Engineer: The target is the bacterial preprotein translocase subunit TatB: MDSSVVDTRGLSCPQPVIKTINEIKKGEKKEITVLVDSDTARENISRALDAQGWKVLDVQPEDSGYKIKIGKK

The starting antibody Fv is: VH: QVQLVQSGAEVVKPGASVKVSCKASGYTITDYAMHWVRQAPGQGLEWIGSIFAKYNLINYAQKFQGRATLTVDTSISTAYMELSRLRSDDTAVYYCTRTDYEGTYSLDVWGKGTTVTVSS VL: DIVMTQTPLSLSVTPGQPASISCKSSQSVLDSDGDNLLSWYLQKPGQSPQSLIYKASNRASGVPDRFSGSGSGTDFTLKISRVEAEDVGVYYCGQIYSLPRTFGSGTKVEIK

Predicted complex (target, then binder):
């Protein structure tokens, strides 16, 4: 499996973005799944991905939040 | 020594815009989020928004969405807050202040404030 | 928005006596890593705010040990064990758990 999961639920802005970018910078995975519990976190991650050369691949609702797949452009 | 040095007082007319600067020294401006907080005469503290340049994150309080614009010029280590369509109730002292989201998670350094007076 | 309610709104203290200030948030500011993202600030007369306490109970650098913070979740307290003349000003609690960032209305501390 060439993917990892970053669970950011229950964390304050901007931790969802920080943890996601840190996982990208490890350079170990082609896909990352990010768990978030707000629209704001989802939007902030999507916005931050451009500078990293990554994009949102899929978004699925999960509980009161989202399961987001991201990958390299 | 960590410092935030703000631009001088402004007197502006209703309907105009103001742009306040905040020069950071003693640290790398992109490593910390910069917040803007205002205080009307005799009132408490009101958060306007924040910019975290390292992660391209900009957030505004809903009240200021569409009126406030936060930017950072990393080449001169300076943050800016521009507030448009000014009204008399925008008269306040405007502070820049920073947060270390990997450390204290608090507004740990404050500028001395910039007085903006909106006068008809 | 998380509403921060401070009590009392003002406090007149004889020098050397203790002071206690309460801050209650309308929602928990405890994150899933176990940190209470609640801070205390002092604004001395004519000055900008300065950090006193972060993460509910940690003193900021240079803050005397007569200042202490406690509490978790929604209920927080700042205590000054012996008030000195230099402690006069307005004390604010503030949270950076949720957007927008919000502050209490302040507690004015005076010497009588």
């Amino acid at each position: 499996m060439d993917s990892s999961v970053v669970d950011t639920r229950g964390l304050s802005c901007p931790q969802p973005v920080i943890k996601t970018i840190n996982e990208i910078k490890k350079g170990e995975k082609k896909e990352i799944t990010v768990l978030v519990d707000s629209d704001t976190a989802r939007e902030n991650i999507s916005r931050a991905l451009d500078a990293q050369g990554w994009k949102v691949l899929d978004v699925q609702p999960e509980d009161s939040g989202y399961k987001i797949k991201i990958g390299k452009k | 020594q960590v410092q935030l040095v703000q631009s001088g007082a402004e007197v502006v007319k209703p309907g105009a815009s103001v742009k306040v600067s905040c020069k950071a020294s003693g640290y790398t401006i992109t490593d910390y989020a910069m917040h803007w907080v205002r205080q009307a005469p005799g009132q408490g503290l009101e958060w306007i928004g924040s910019i975290f340049a390292k992660y391209n994150l900009i957030n505004y309080a809903q009240k200021f969405q569409g009126r406030a614009t936060l930017t950072v010029d990393t080449s001169i280590s300076t943050a800016y807050m521009e507030l448009s369509r000014l009204r008399s109730d925008d008269t306040a002292v405007y502070y820049c202040t920073r947060t270390d989201y990997e450390g204290t998670y608090s507004l740990d350094v404050w500028g001395k404030g910039t007085t903006v007076t909106v006068s008809s | 928005d998380i509403v921060m309610t401070q009590t009392p709104l003002s406090l007149s203290v004889t020098p050397g006596q203790p002071a206690s200030i309460s801050c209650k948030s309308s929602q928990s500011v405890l994150d899933s890593d176990g940190d209470n993202l609640l801070s205390w600030y002092l604004q001395k007369p004519g000055q900008s705010p300065q950090s006193l306490i972060y993460k509910a109970s940690n003193r900021a650098s240079g803050v005397p040990d007569r200042f202490s913070g406690s509490g978790s979740g929604t209920d927080f307290t700042l205590k000054i064990s012996r008030v000195e003349a230099e402690d006069v000003g307005v004390y604010y609690c503030g949270q950076i758990y949720s957007l927008p960032r919000t502050f209490g209305s302040g507690t004015k501390v005076e010497i009588k």

Where do they meet?

Analyst: At the target's R9–P14 loop and neighbouring helices. The light chain (LC) meets the loop, while the heavy chain (HC) covers S12, P14 and helical residues Q15, V17, I18, I21 and N44. Numbering runs sequentially along each chain. All complexes here are models, and all outcomes are predictions rather than measurements.

Engineer: The first step is HC Y105P, in CDR-H3, where tyrosine rests against target S12 and Q15. How does that affect the bound state?

Analyst: It is predicted to be stabilised, and this becomes the baseline. Proline makes no lasting target contact, so it may help by stiffening the loop.

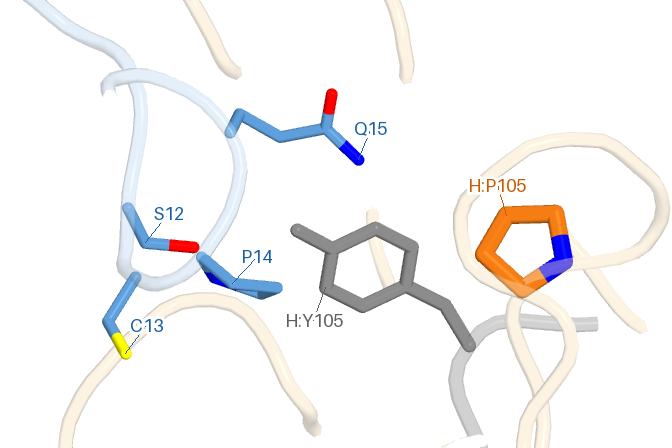
HC Y105P near target S12–Q15, with the old side chain gray, the new orange and target residues blue. Only one of the repeated predictions is pictured each time, with dashes for its possible hydrogen bonds; the description keeps to bonds found in a majority of the models.

Engineer: Next is HC E102D with LC D31F/Y97F. E102 touches target I18, D31 grazes G10 and L11, and Y97 grazes G10 and S12. Is the binder improved?

Analyst: It appears not; predicted binding worsens. D102 hydrogen-bonds to target N22, F31 meets L11, and F97's backbone bonds to S12. However, HC Y101 loses its hydrogen bond to target Q15, and LC S32 its bonds to R9 and G10, which may outweigh the gains.

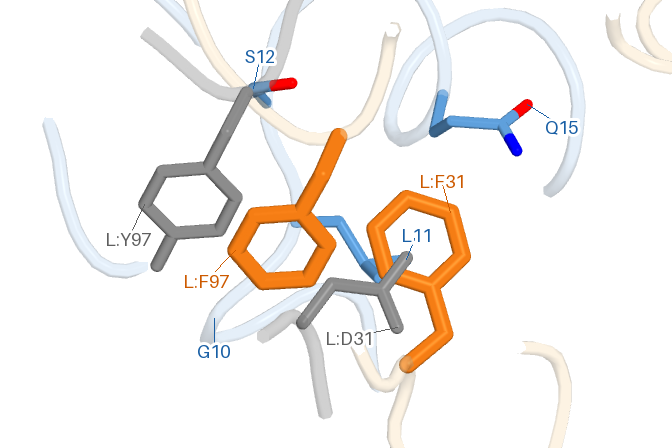
LC D31F/Y97F beside target G10, L11, S12 and Q15.

Engineer: At those same positions, which way does affinity move with HC E102I and LC D31Y/Y97E?

Analyst: Sharply downward, in the prediction. The model finds no reliable placement, so the cause is unclear.

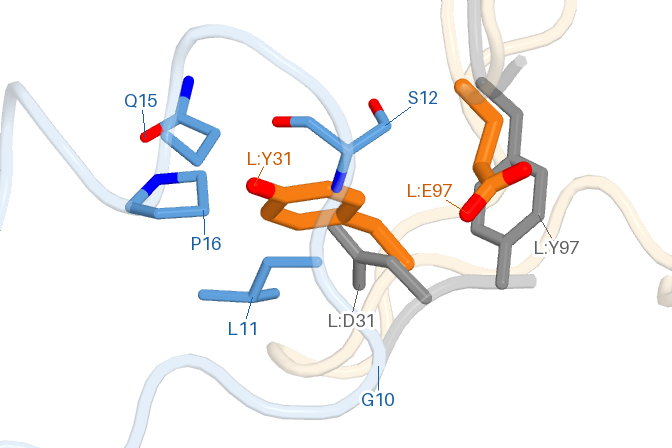
LC D31Y/Y97E laid onto the baseline pose, near target G10–S12, Q15 and P16.

Engineer: HC Y101 lies against target P14 and I18, and its backbone hydrogen-bonds to Q15. Would Y101K lose grip?

Analyst: Yes, its grip is expected to loosen. Lysine keeps none of those contacts consistently, which may contribute.

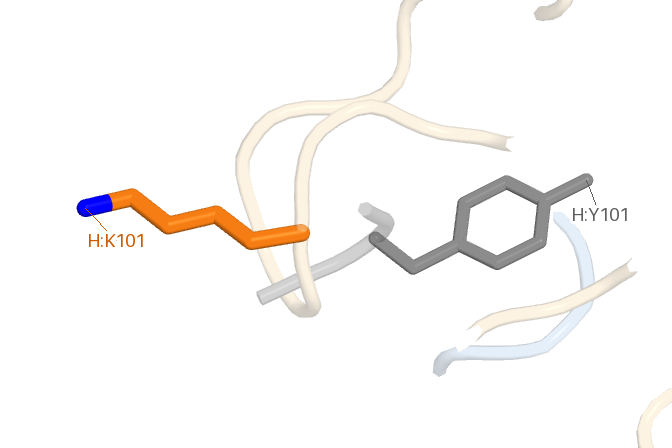
HC Y101K, with the old binder laid onto the new pose and no target residue close enough to draw.

Engineer: Is HC Y101I, replacing that same tyrosine, a gain or a loss?

Analyst: Seemingly a large loss in predicted binding. Isoleucine keeps all three contacts, so they don't explain it.

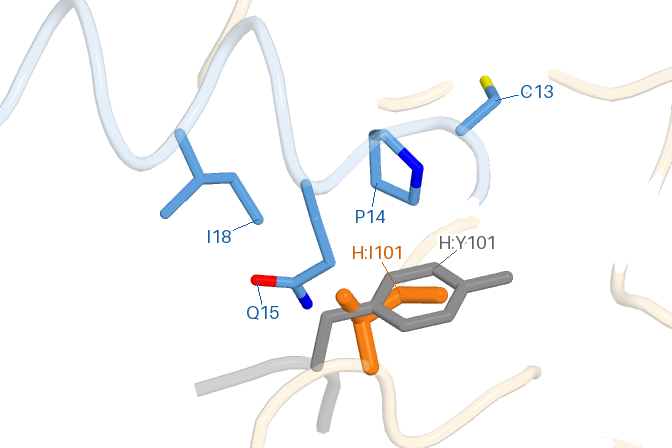
HC Y101I beside target C13, P14, Q15 and I18.

Engineer: HC L57, in CDR-H2, sits against target P14, V17 and N44. Does binding go down with L57F?

Analyst: Yes, the modelled binding goes down. Phenylalanine also reaches target C13, but LC D33 loses touch with L11. Perhaps the bulkier ring shifts the fit.

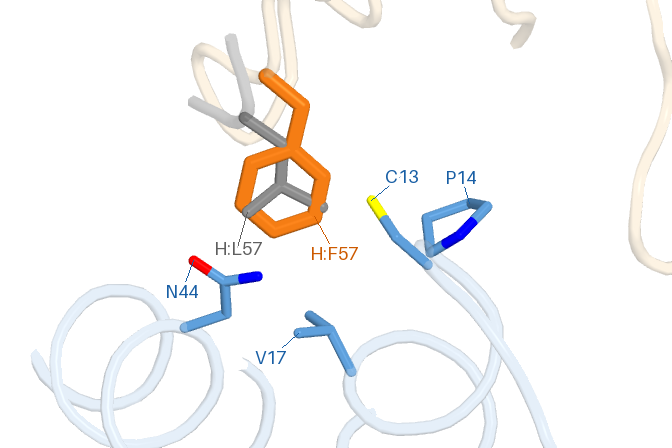
HC L57F among target C13, P14, V17 and N44.

Engineer: Take HC F52M/L57T with LC D31M. F52 touches target P14, and the other two sit as before. What happens to the bound state?

Analyst: It is predicted to be greatly destabilised, with no trustworthy pose. Thinning the hydrophobic cover over target P14 could matter, but no single change can be blamed.

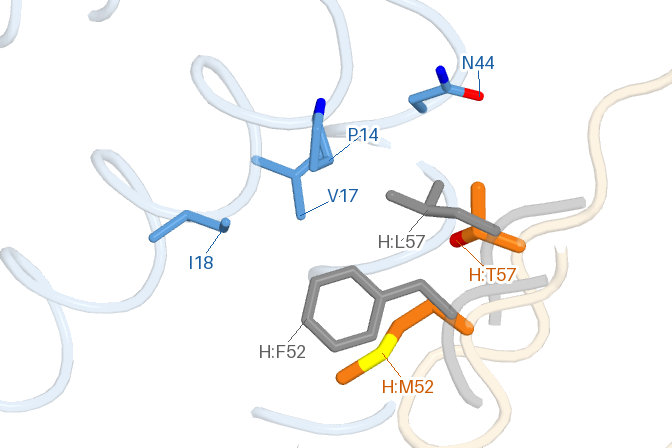
HC F52M/L57T laid onto the baseline pose, near target P14, V17, I18 and N44.

Engineer: LC Y97, in CDR-L3, only skims target G10 and S12. Does Y97M improve the binder?

Analyst: It appears so in the prediction, and it joins HC Y105P in the baseline. Methionine skims the same residues, so the contacts offer no explanation.

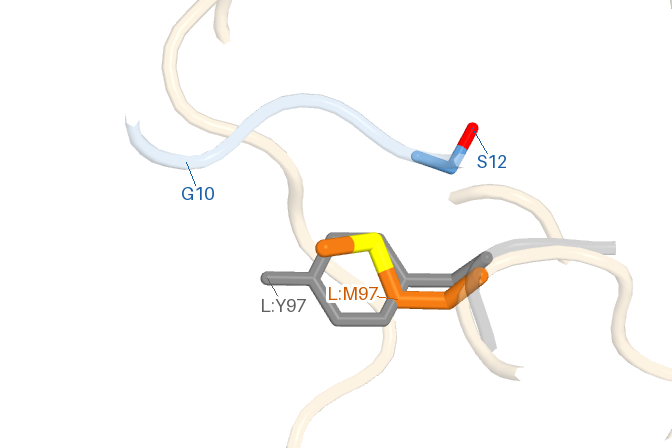
LC Y97M beside target G10 and S12.

Engineer: LC L99 leans on target C13. Where does affinity move with L99Y?

Analyst: Nowhere much; the computed affinity stays put, as does the baseline. Tyrosine keeps C13 and adds target T40. HC Y101 picks up I18, and LC L37 and M97 meet S12, but HC F52 leaves P14, so the shifts may cancel.

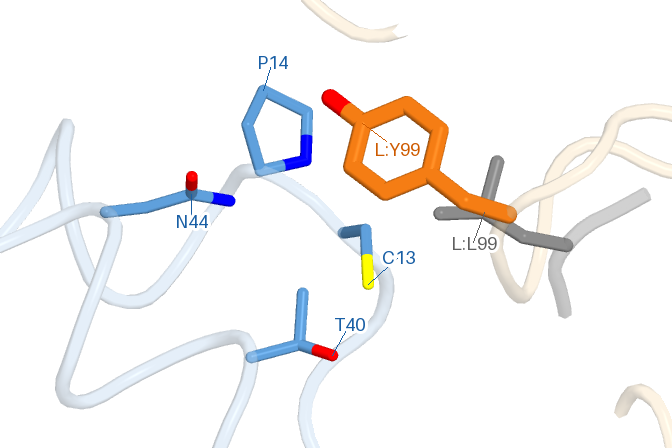
LC L99Y near target C13, P14, T40 and N44.

Engineer: In this baseline, HC Y101 touches target P14 and bonds to Q15. Would Y101D lose grip?

Analyst: No, its predicted grip stays about the same, and the change is set aside. Aspartate keeps both contacts, suggesting the ring is dispensable.

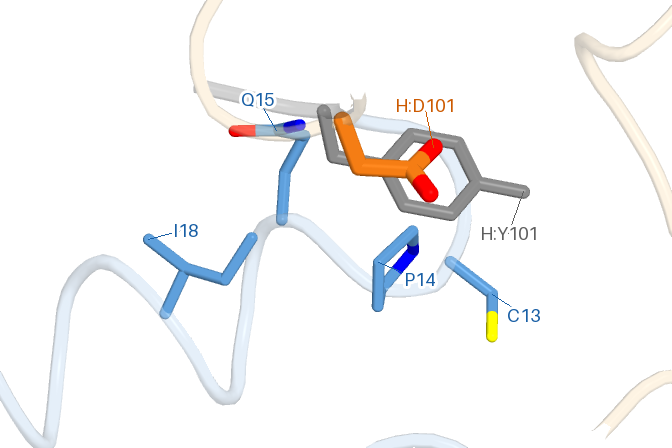
HC Y101D beside target C13, P14, Q15 and I18.

Engineer: LC S98 has no persistent target contact. Is S98G a gain or a loss?

Analyst: Seemingly neither; the prediction is a wash, and serine stays. Glycine makes no steady contact either, so little seems to depend on this side chain.

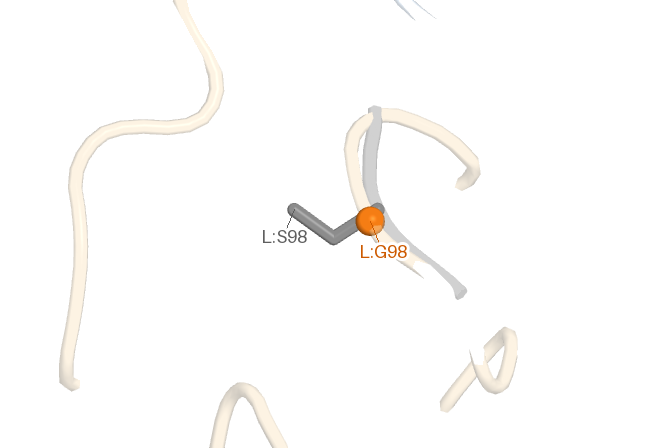
LC S98G, with no target residue close enough to draw.

Engineer: Back at LC L99, against target C13, does binding go down with L99R?

Analyst: Yes, it is predicted to fall. Arginine still touches C13. Since leucine and tyrosine are both tolerated, a positive charge probably sits poorly against this rather nonpolar residue.

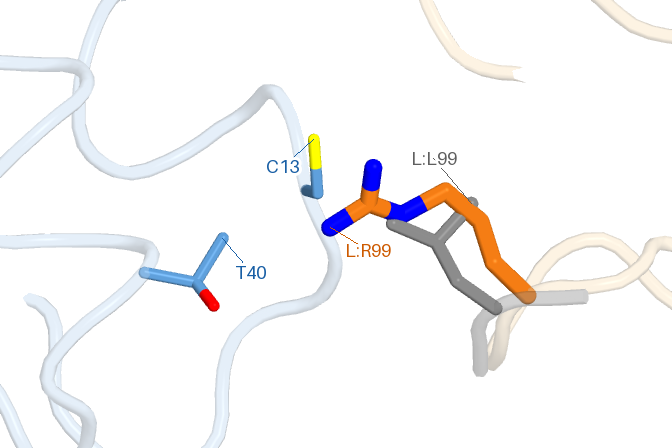
LC L99R near target C13 and T40.

Engineer: This step combines HC Y101D with LC I96L/L99Y. I96 just brushes target S12, Y101 meets P14 and Q15, and L99 meets C13. How does the bound state respond?

Analyst: It is stabilised in the model, and all three enter the baseline. D101 and Y99 keep those contacts, while L96 brushes target S12 and C13. LC L37 and M97 settle against S12, and M97 gains a backbone-to-backbone hydrogen bond with C13. That may outweigh HC F52 leaving P14 and LC D33 losing L11 and a salt bridge to target K19. Y101D and L99Y are each neutral alone, but I96L is not isolated, so the credit goes to the combination.

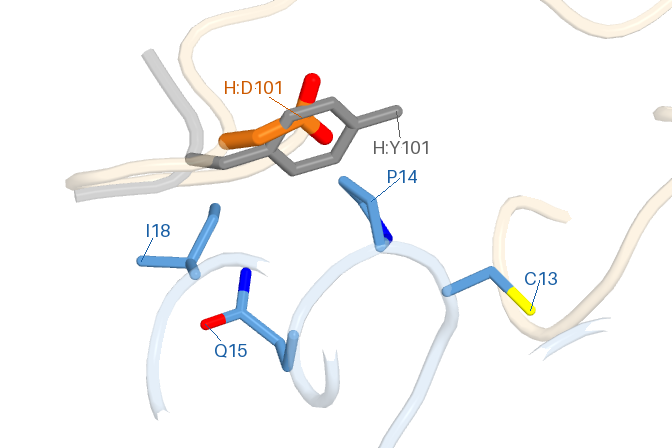
HC Y101D within the combined change, beside target C13, P14, Q15 and I18.

Engineer: Consider HC E102D with LC M97R/R101Y. E102 touches target I18, M97 holds S12 and C13, and R101 hydrogen-bonds to C13's backbone. Is the binder improved?

Analyst: It appears not; predicted binding worsens greatly. D102 has no stable contact, R97 moves to target G10, and LC Y101 merely grazes C13. HC D101 loses P14 and Q15, and HC K54 nears the like-charged target K25. Losing both bonds to C13 plausibly contributes, though the changes cannot be separated.

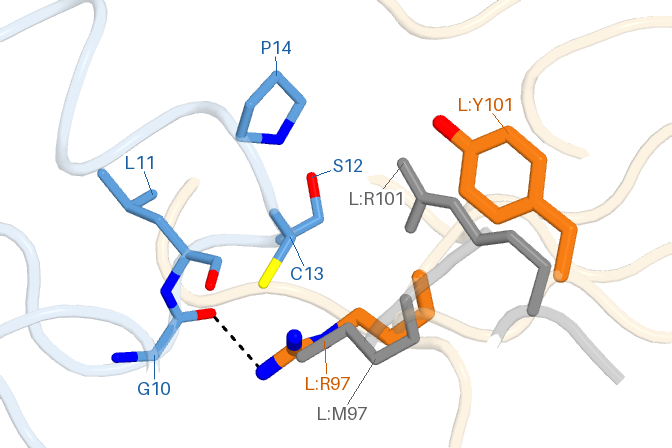
LC M97R/R101Y along target G10–P14.

Engineer: HC D101 touches target P14 and bonds to Q15. Which way does affinity move with D101T?

Analyst: Downward, by prediction. Threonine holds neither contact steadily. Like isoleucine, it branches close to the backbone, which may suit this position poorly.

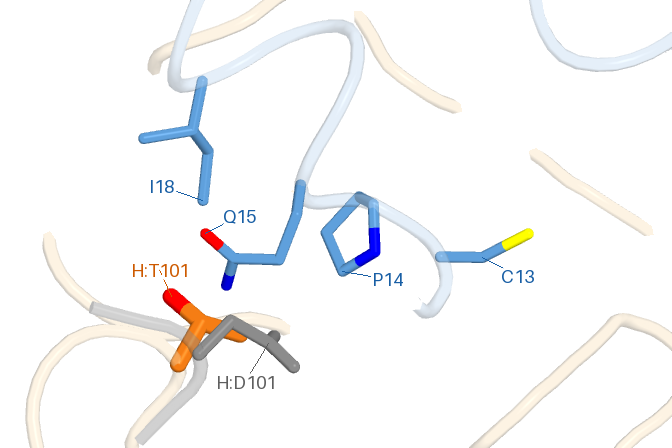
HC D101T near target C13, P14, Q15 and I18.

Engineer: Which design is best overall?

Analyst: The one carrying HC Y101D/Y105P and LC I96L/Y97M/L99Y. It is predicted to bind far better than the start, with a confidently modelled interface.

Its sequence is: VH: QVQLVQSGAEVVKPGASVKVSCKASGYTITDYAMHWVRQAPGQGLEWIGSIFAKYNLINYAQKFQGRATLTVDTSISTAYMELSRLRSDDTAVYYCTRTDDEGTPSLDVWGKGTTVTVSS VL: DIVMTQTPLSLSVTPGQPASISCKSSQSVLDSDGDNLLSWYLQKPGQSPQSLIYKASNRASGVPDRFSGSGSGTDFTLKISRVEAEDVGVYYCGQLMSYPRTFGSGTKVEIK

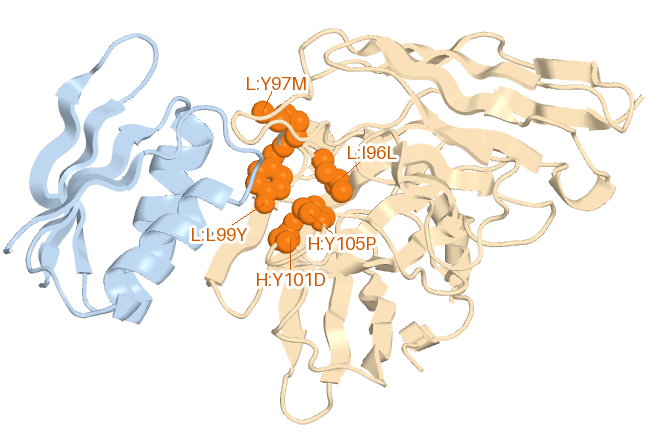
The final complex, with the target pale blue, the binder pale orange and changed side chains as orange spheres.

Engineer: What does this target want from a binder?

Analyst: The predictions favor hydrogen bonds to its loop backbone, from LC S32 to R9 and G10, and from LC M97 and R101 to C13. They also favor hydrophobic cover from HC Y55 and L57 over target P14, V17, I18 and I21, with HC N59 bonding to N44 and HC E102 resting on I18.

The preferred choices are proline at HC 105, tyrosine or aspartate at HC 101, methionine at LC 97, and uncharged leucine or tyrosine at LC 99, with the tyrosine doing best alongside LC L96 and HC D101. They disfavor lysine, isoleucine or threonine at HC 101, phenylalanine at HC 57, arginine at LC 99, and combinations that gain side-chain contacts while giving up bonds to the target's backbone.